Designing a nanobody against limonene-1,2-epoxide hydrolase

The target was limonene-1,2-epoxide hydrolase from Nocardia seriolae, and the binder was a nanobody, a single antibody domain with three binding loops, CDR1 to CDR3.

Target sequence: MSTTPETRTVIENYIRAMLARFDTTAPITQEVHGVLADGDRAVAEWTTRATTAAGEEYVNDVVITFRVTGGRIAEAREHFDTAYAARLLFNAG

Starting nanobody sequence: DVQLVESGGGLVQPGGSLRLSCAASESFFGFGFAAWYRQGPGEQRELVAVILTETESAYADSVKGRFTISRDNAKNMVYLLMSNLRPEDTAVYYCNRIGARPWGQGTQVTVSS

This is the structural model for those sequences.
């Protein structure tokens, strides 16, 4: 069973690695608000901002819940405005 | 770097089905949506399907009801099940995360009688 500090470290490392992989030629930002951990569970919260190719502003708040087992993310559930995201992905080009 | 390898393409008759596979070198929970794109002859690459959350996916209007995107996180695989294929679905299909580089080689799907 992952301890709270182990869980926090796994999630913080995951966030750092994912942020480093974004294509920096696009105006996309990820403002991480924090990570809460308790035992093998964690919650991360952030805001994604981007400008679409059509010039439309995208701003979405994201919460992800995690379970960590053996130093790895075993489960993740994403929560954000998916209808808004889909509209921008398919209608704004 | 995430590496992506597409496979499963081929020649199929109209009305047929294919399942495309994408092997990824690691999971991309949260920050990057797994997606399939396609590029037809003389056309720009277009988004076809995307996984938004564990339980929710979205599709281009041209493929709704015919294509299904899914993933197996334990195996780092993403799939595209294509049904009721039409000649206009002929394209090279690519998987990637939304906004990511580089692209794989893609897998050719040809729908022809």
């Amino acid at each position: 069973m992952s301890t709270t500090p182990e869980t926090r470290t796994v999630i913080e490392n995951y966030i750092r690695a994912m942020l480093a992989r974004f294509d920096t030629t696009a105006p996309i930002t990820q403002e991480v608000h924090g990570v809460l951990a308790d035992g093998d569970r964690a919650v991360a919260e952030w805001t994604t901002r981007a400008t679409t190719a059509a010039g439309e502003e995208y701003v979405n708040d994201v919460v992800i819940t995690f379970r960590v087992t053996g130093g790895r993310i075993a489960e993740a559930r994403e929560h954000f405005d998916t209808a808004y995201a889909a509209r921008l992905l398919f209608n704004a080009g | 770097d995430v590496q992506l390898v597409e496979s499963g393409g081929g020649l199929v008759q109209p009305g047929g089905s294919l399942r495309l596979s994408c092997a990824a070198s690691e999971s991309f929970f949260g920050f990057g949506f797994a997606a399939w794109y396609r590029q037809g002859p003389g056309e720009q690459r277009e988004l076809v399907a995307v996984i938004l959350t564990e339980t929710e996916s979205a599709y281009a209007d041209s493929v709704k009801g015919r294509f299904t995107i899914s993933r197996d996180n334990a195996k780092n695989m993403v799939y595209l099940l294509m049904s009721n294929l039409r000649p206009e679905d002929t394209a090279v299909y690519y998987c990637n995360r939304i906004g990511a580089r580089p692209w794989g080689q893609g897998t050719q799907v040809t729908v022809s009688s």

Residues are numbered sequentially along each chain, without an antibody numbering scheme. The site combined target helices carrying Tyr14, Met18, Arg21, Thr82, Leu89 and Phe90, strands carrying Trp46, Ile73 and Glu78, and loops carrying Asp23 and Phe80. At the start, the binder's CDR1 lay against the Tyr14 side, while CDR2 and nearby framework residues covered the stretch from Glu78 to Phe90.

All structures and binding outcomes here were computed, and none was measured. Each step made one or two replacements in the parent, meaning the best design up to that point.

Step 1. What replacing Arg101 with Lys did to predicted binding was leave it about as it was. In CDR3, the arginine had only grazed the target's Asp23. The lysine packed against Asp23 and formed a backbone-to-backbone hydrogen bond with the target's Arg21. Both side chains are long and positive, which may explain why the swap mattered little. The parent was kept.

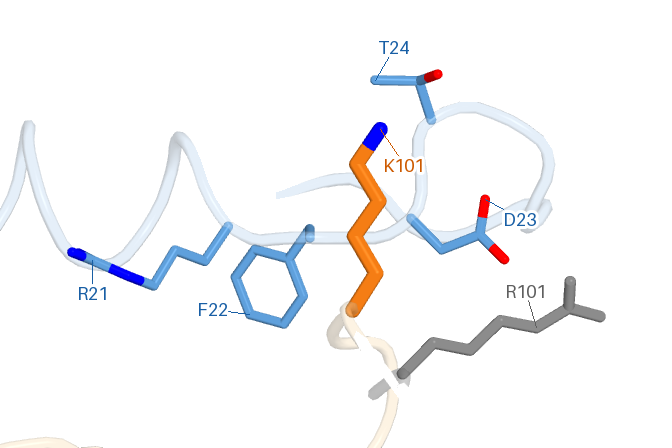
Arg101 to Lys near the target's Arg21 and Asp23, with the old side chain in gray, the new one in orange and target residues in blue. Dashes in these pictures mark polar contacts in a single prediction; only those that persist from model to model count as bonds in the text.

Step 2. According to the structural model, Glu54 to Tyr increased binding. This CDR2 glutamate had made only marginal contact with the target's Ala76, Arg77 and Glu78, whereas tyrosine packed on Arg77 and made a backbone hydrogen bond to Glu78. An aromatic ring offers a broad face for an arginine to lie against, and removing a negative charge near Glu78 may also have helped. This design became the parent.

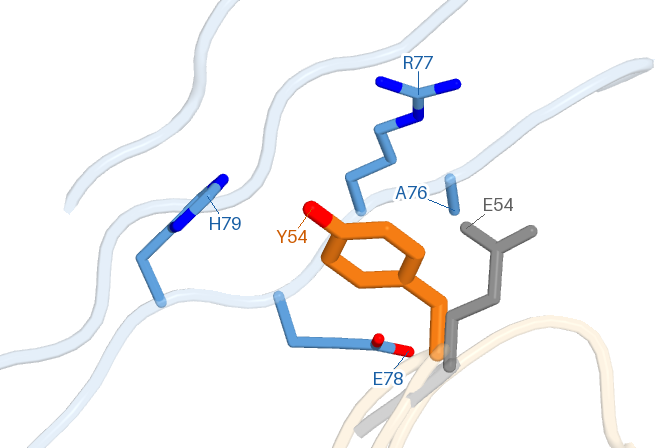
Glu54 to Tyr beside the target's Ala76, Arg77, Glu78 and His79.

Step 3. With Ala58 changed to Arg, the binder's predicted hold was neither tighter nor looser. The CDR2 alanine already packed on the target's Phe90, and arginine added Ala86. Further contacts appeared elsewhere, including the binder's Tyr54 on the target's His79, but they brought no clear benefit. Arg58 was not retained.

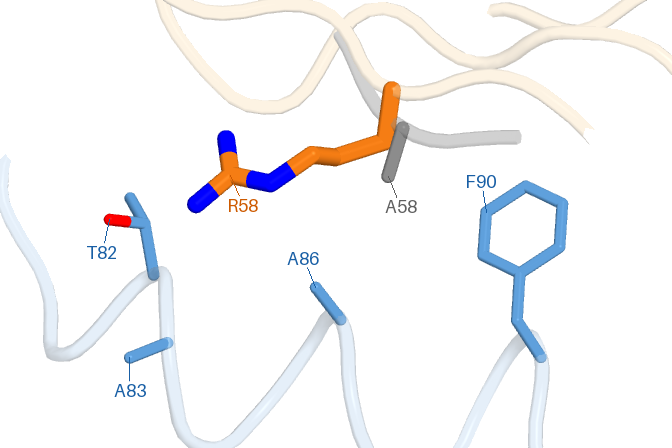
Ala58 to Arg near the target's Ala86 and Phe90.

Step 4. The binder carrying Leu52 to Trp fell far short of the parent in predicted binding. Leucine in CDR2 had packed on the target's Thr82, while tryptophan lay against Phe80 and Leu89 instead. The binder also lost Thr53's packing on Phe80, Tyr54's hydrogen bond to Glu78 and Arg71's salt bridge with Glu78. The large ring probably pushed its neighbours out of place, and it was discarded.

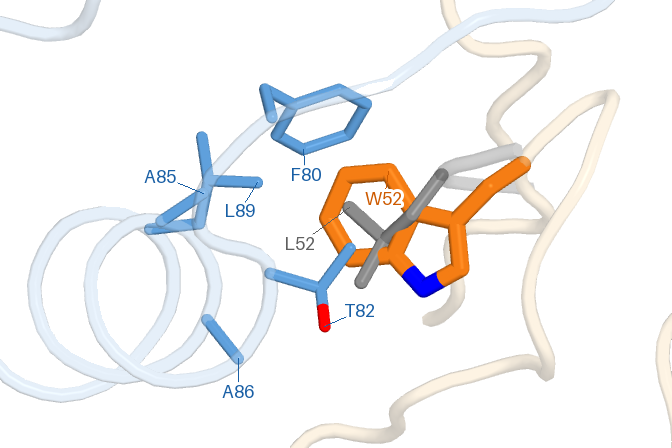
Leu52 to Trp among the target's Phe80, Thr82 and Leu89.

Step 5. Gly32 to Tyr made the binder engage the target no differently overall, by prediction. The CDR1 glycine had scarcely reached the target's Glu78. Tyrosine packed on the target's Met18, Phe22, Gln30 and Trp46 and hydrogen-bonded to Gln30, while the binder's Arg101 gained a salt bridge with Asp23. There was evidently room for a ring, but the contacts did not explain the lack of gain. Gly32 stayed.

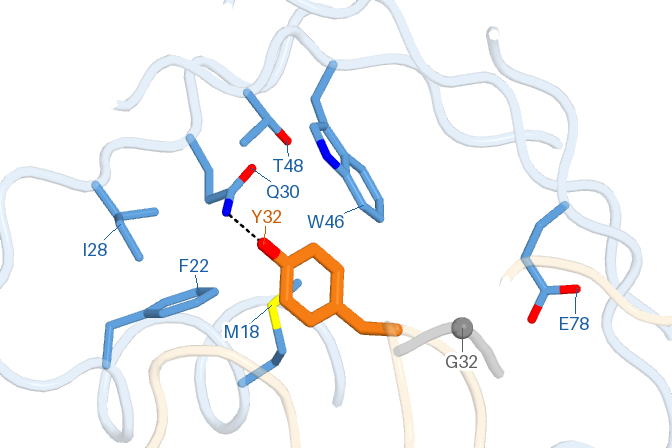
Gly32 to Tyr with the target's Met18, Phe22, Gln30 and Trp46.

Step 6. In modelled binding, the variant combining Val50 to Phe with Thr53 to Tyr was severely impaired. Within CDR2, Val50 had packed on the target's Leu89 and Phe90, and Thr53 on Glu78 and Phe80. The variant could not be placed reliably on the target. Two rings replacing compact side chains may have crowded the interface, though neither could be blamed individually. Both were dropped.

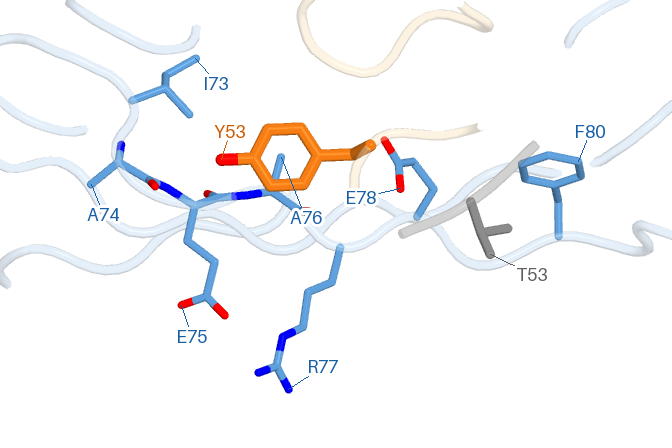
Thr53 to Tyr near the target's Glu78 and Phe80, with the variant laid onto the earlier design's pose.

Step 7. What Gly30 to Leu and Phe33 to Met together did to predicted binding was strengthen it. In CDR1, Gly30 had only brushed the target's Ala76 and Glu78. Leucine packed on the target's Tyr14 and Ile73 and made a backbone hydrogen bond to Tyr14, as did the binder's Ser27. Met33 packed on the target's Phe80, just as phenylalanine had. Covering a nonpolar patch with leucine was a plausible source of the gain, but the replacements were not tested separately. Both passed into the new parent.

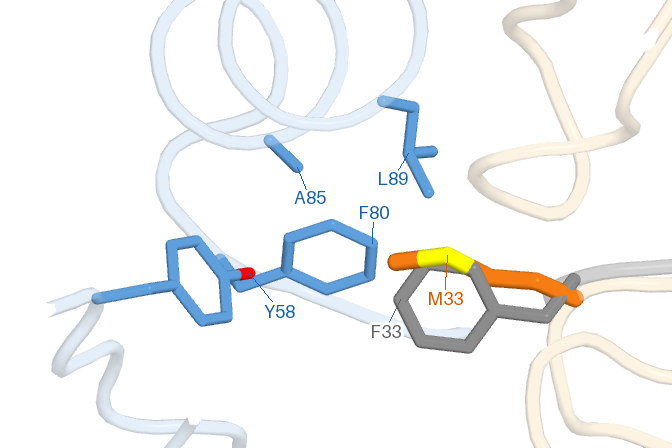
Phe33 to Met near the target's Phe80 and Leu89.

Step 8. The model indicated that Tyr54 to Leu decreased binding. Tyrosine had packed on the target's Arg77 and His79 and made its backbone hydrogen bond to Glu78, but leucine kept only Arg77. The binder's Thr53 and Arg71 also lost contact with Glu78, although Gly32 gained a backbone bond to it and Met33 reached Leu89. Hydrophobicity alone seemed insufficient, suggesting that tyrosine's flat ring helped seat the loop. Tyr54 remained.

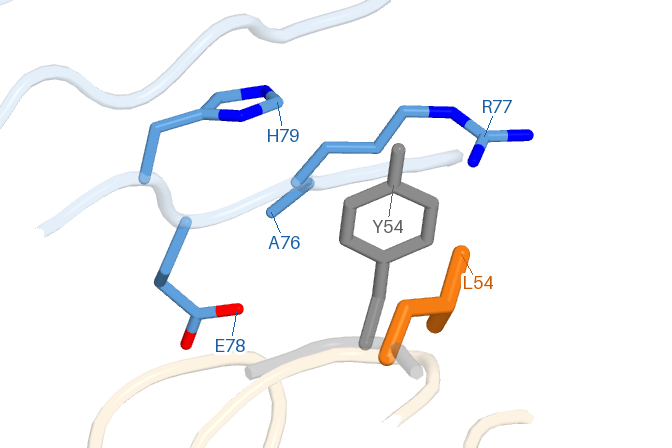
Tyr54 to Leu beside the target's Arg77, Glu78 and His79.

Step 9. After Phe31 was changed to Arg, the computed hold on the target was about the same. This CDR1 phenylalanine had nestled among the target's Tyr14, Met18, Trp46, Ile64, Phe66, Ala76 and Glu78. Arginine kept only Tyr14 and hydrogen-bonded to the backbone of Ile73. Neighbouring contacts rearranged, and the binder's Glu26 gained a salt bridge with the target's Arg21. These shifts may have offset the lost packing, so the tie did not show that the pocket was unimportant. Phe31 was kept.

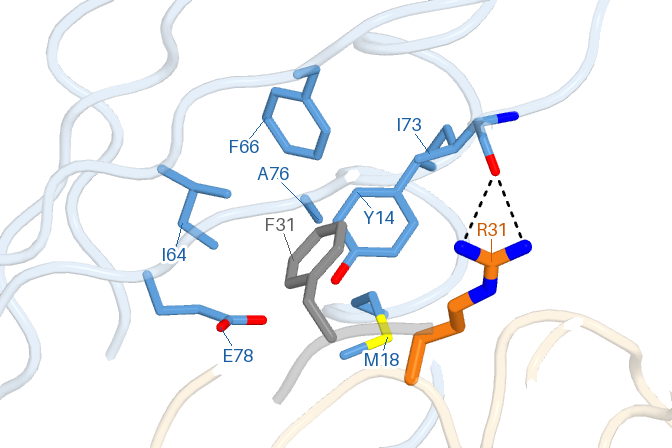
Phe31 to Arg among the target's Tyr14, Met18, Ile64, Phe66 and Ile73.

Step 10. A binder carrying Gly32 to Pro and Leu52 to Ile underperformed the parent in predicted binding. Proline packed on the target's Met18, where glycine had merely skimmed Glu78, and isoleucine kept the contact with Thr82 while adding Phe80. The binder's Phe31 gained a backbone hydrogen bond to Tyr14 but lost its packing on Glu78. Proline's restricted backbone or isoleucine's branching close to the main chain could each have strained the fit. Neither was carried forward.

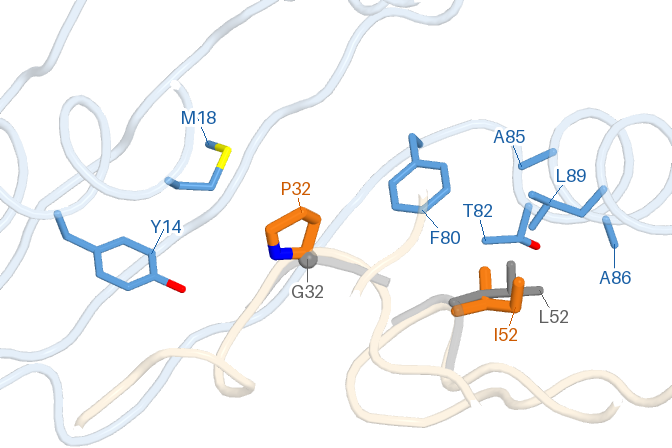
Leu52 to Ile and Gly32 to Pro, with the target's Met18, Phe80 and Thr82.

Step 11. Phe28 to Ile with Leu52 to Gly was predicted to make the binder bind far worse. The binder's Phe28, in CDR1, had packed on the target's Arg21 and made a backbone hydrogen bond to Tyr14, while Leu52 had rested on Thr82. No dependable complex emerged for the variant. Losing the ring, the leucine side chain or both could have been responsible, and the parent stood.

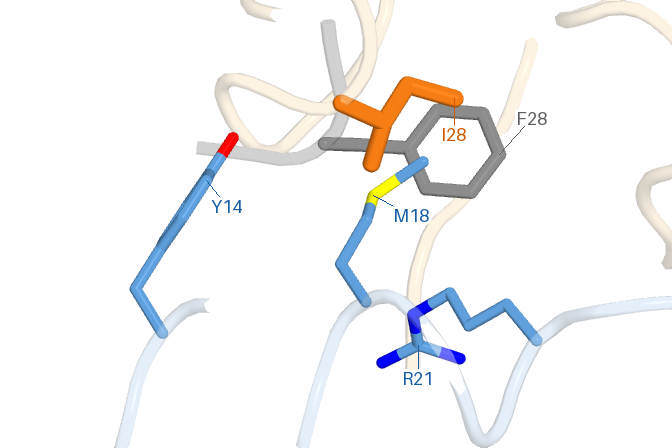
Phe28 to Ile near the target's Tyr14, Met18 and Arg21.

Step 12. As for binding, the Leu30 to Phe variant was essentially unchanged in the model. Phenylalanine preserved leucine's backbone hydrogen bond to the target's Tyr14 and its packing on Tyr14 and Ile73, and extended over Ala74, Glu75 and Ala76. The binder's Glu26 gained its salt bridge with Arg21, while Ser27 lost its bond to Tyr14. Either hydrophobic side chain appeared adequate here, and Leu30 stayed.

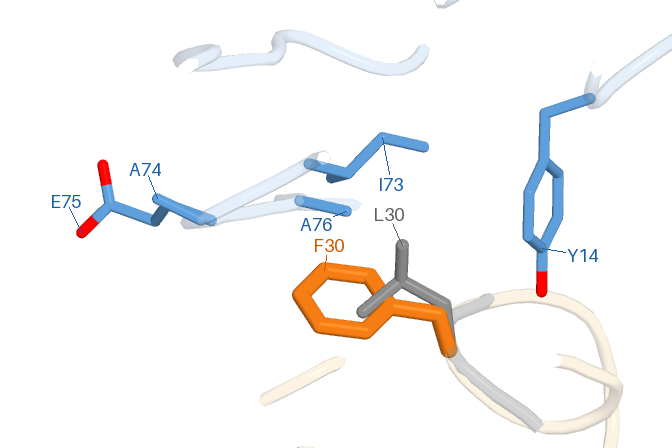
Leu30 to Phe against the target's Tyr14 and Ile73 through Ala76.

Step 13. What Leu52 to Asp did to predicted binding was weaken it greatly. Leucine's packing on the target's Thr82 gave way to a model with no trustworthy binding position. As a single replacement, this showed the sensitivity of position 52 directly. A carboxylate is costly to remove from water and probably suited the largely nonpolar surroundings poorly. It was rejected.

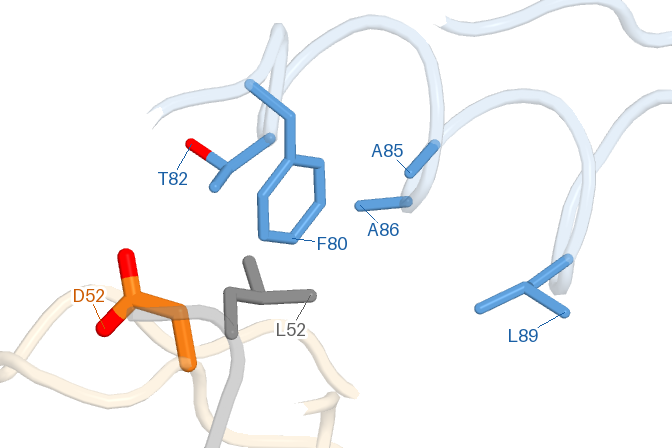
Leu52 to Asp near the target's Phe80, Thr82 and Leu89.

Step 14. According to the computed structures, Ser27 to Pro together with Ala34 to Pro increased binding. Ser27 had packed on the target's Tyr14 and made a backbone hydrogen bond to it, whereas proline hardly touched it. Position 34 had no consistent target contact before or after. The binder's Glu26 gained the salt bridge with Arg21, and Phe31 lost contact with Ala76. That bridge had also appeared in steps 9 and 12 without benefit, so the contacts did not readily explain the gain. One or both prolines may have stiffened CDR1 in a useful shape. This design became the parent.

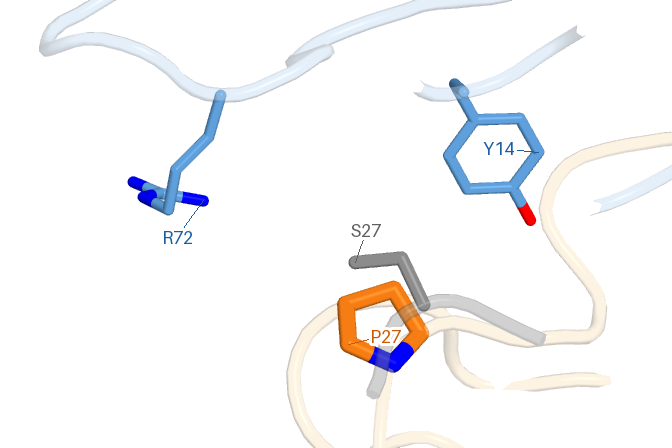
Ser27 to Pro near the target's Tyr14 and Arg72.

Step 15. With Tyr54 changed to Lys and Ile98 to Met, the predicted hold was looser. Lysine exchanged tyrosine's contacts with the target's Arg77 and Glu78 for a salt bridge with Glu75, bringing its positive charge close to Arg77. In CDR3, methionine packed on the target's Leu89 as isoleucine had. The binder's Pro27 and Gly32 gained backbone hydrogen bonds, but Leu30 lost its own and Arg71 lost its bridge with Glu78. The resemblance to step 8 suggested position 54 as the cause, without isolating it. Both replacements were dropped.

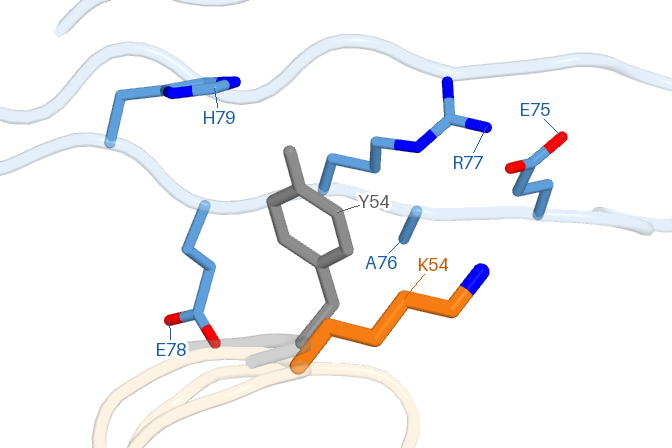
Tyr54 to Lys beside the target's Glu75, Arg77 and Glu78.

Step 16. The design carrying Glu56 to Gly and Arg101 to Gly trailed the parent in modelled binding. Glu56 in CDR2 had packed on and hydrogen-bonded to the target's Thr82, and glycine made no lasting contact. Gly101 kept the backbone bond with the target's Arg21 but lost the packing on Asp23. Elsewhere, the binder's Tyr54 reached His79 and Leu30 lost its bond to Tyr14. Either missing side chain, or the added flexibility, could have mattered. The parent was retained.

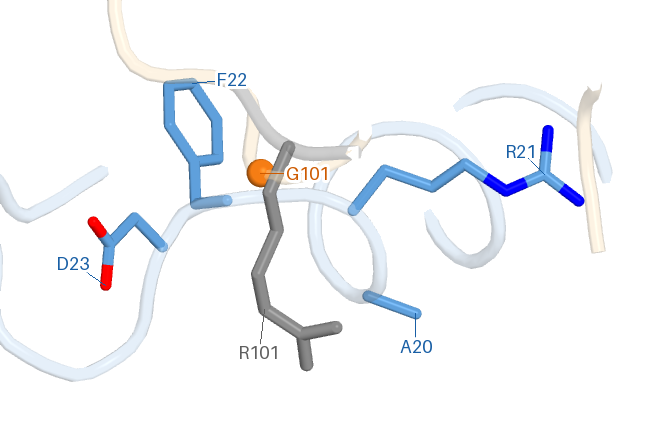
Arg101 to Gly near the target's Arg21 and Asp23.

Step 17. Leu30 to Met with Leu52 to Asn made the binder bind far worse in the prediction. The leucines had contacted the target's Tyr14 and Ile73, and its Thr82, respectively, but the variant found no convincing placement. Position 30 had tolerated another hydrophobic residue, whereas position 52 had not tolerated the similarly shaped aspartate, so asparagine was the likelier cause. Neither replacement was kept.

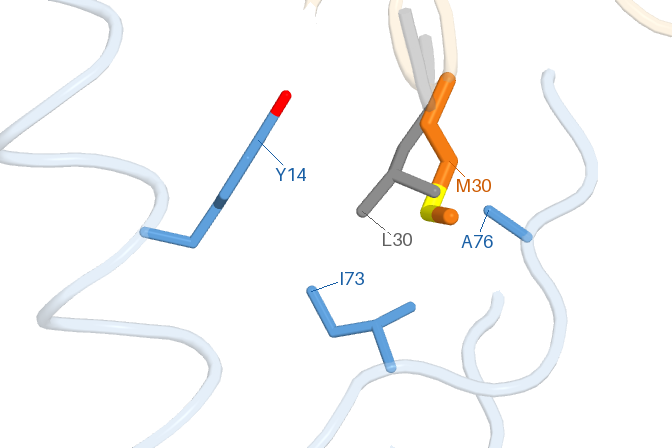
Leu30 to Met near the target's Tyr14, Ile73 and Ala76.

Step 18. In computed binding, the Tyr59 to His variant was about level with the parent. Both residues at this CDR2 position made only glancing contact with the target's Phe90, so the choice of ring probably had little bearing on the interface. Tyr59 remained.

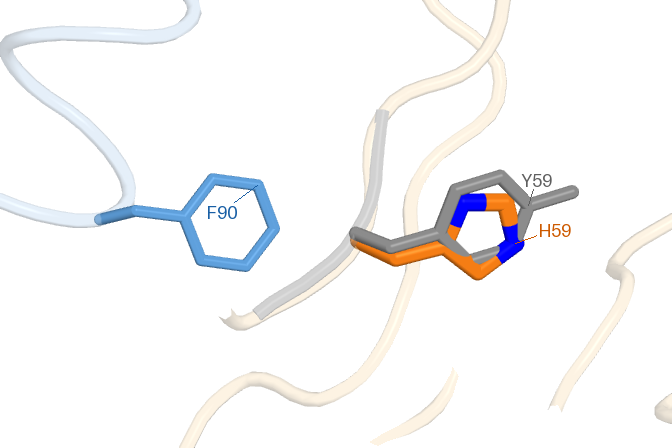
Tyr59 to His near the target's Phe90.

Step 19. Gly99 to His left predicted binding much as it was. Histidine retained this CDR3 position's backbone-to-backbone hydrogen bond with the target's Asp23 and added packing on the target's Phe22 and Ile28. The bond needed no side chain, and the extra packing gave no clear advantage. Gly99 was kept.

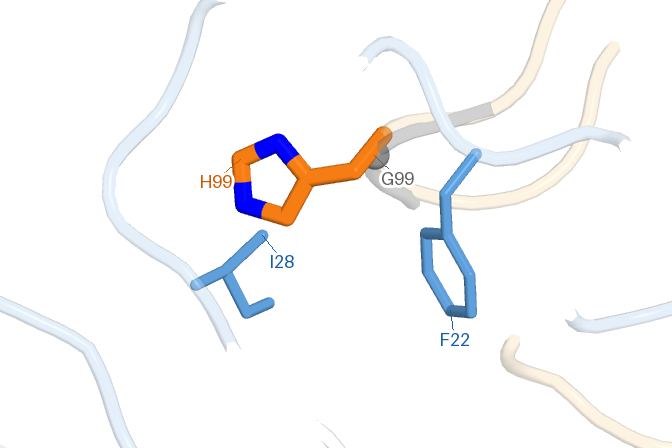
Gly99 to His beside the target's Phe22 and Ile28.

The best design overall came from step 14 and carried Ser27 to Pro, Gly30 to Leu, Phe33 to Met, Ala34 to Pro and Glu54 to Tyr. It was predicted to bind far better than the starting nanobody, and its interface was modelled with confidence.

Final nanobody sequence: DVQLVESGGGLVQPGGSLRLSCAASEPFFLFGMPAWYRQGPGEQRELVAVILTYTESAYADSVKGRFTISRDNAKNMVYLLMSNLRPEDTAVYYCNRIGARPWGQGTQVTVSS

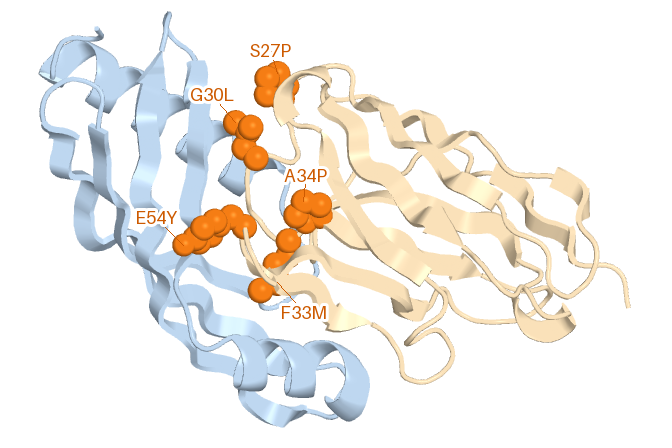
The whole final complex, with the target in pale blue, the binder in pale orange and side chains that differ from the start as orange spheres.

For this target, the predictions favored a closely fitted CDR2. The binder's position 52 did best with leucine against the target's Thr82, and every variant that altered it fared worse, although only tryptophan and aspartate were tested alone. Position 54 favored tyrosine against the target's Arg77 over glutamate or leucine. The better designs also kept compact residues at 50 and 53, Glu56 bonded to the target's Thr82, and framework Arg71 paired with the target's Glu78.

In CDR1, the predictions favored leucine or phenylalanine at 30 over the target's Tyr14 and Ile73, in designs that also had Met33 on the target's Phe80, and they favored the proline pair at 27 and 34. The binder's Phe31 filled a hydrophobic pocket, though arginine was tolerated there. Completing the interface, the binder's Leu47, Val50 and Ile98 covered the target's Leu89 and Phe90, Glu26 and Phe28 met its Arg21, and CDR3 made backbone bonds with its Arg21 and Asp23.

The predictions argued against bulky or polar residues at binder position 52, enlarging 50 and 53 together, stripping the side chains from 56 and 101 together, and changes that disturbed the contacts with the target's Glu78. Larger side chains at 32, 58 and 99 added contacts without improving predicted binding.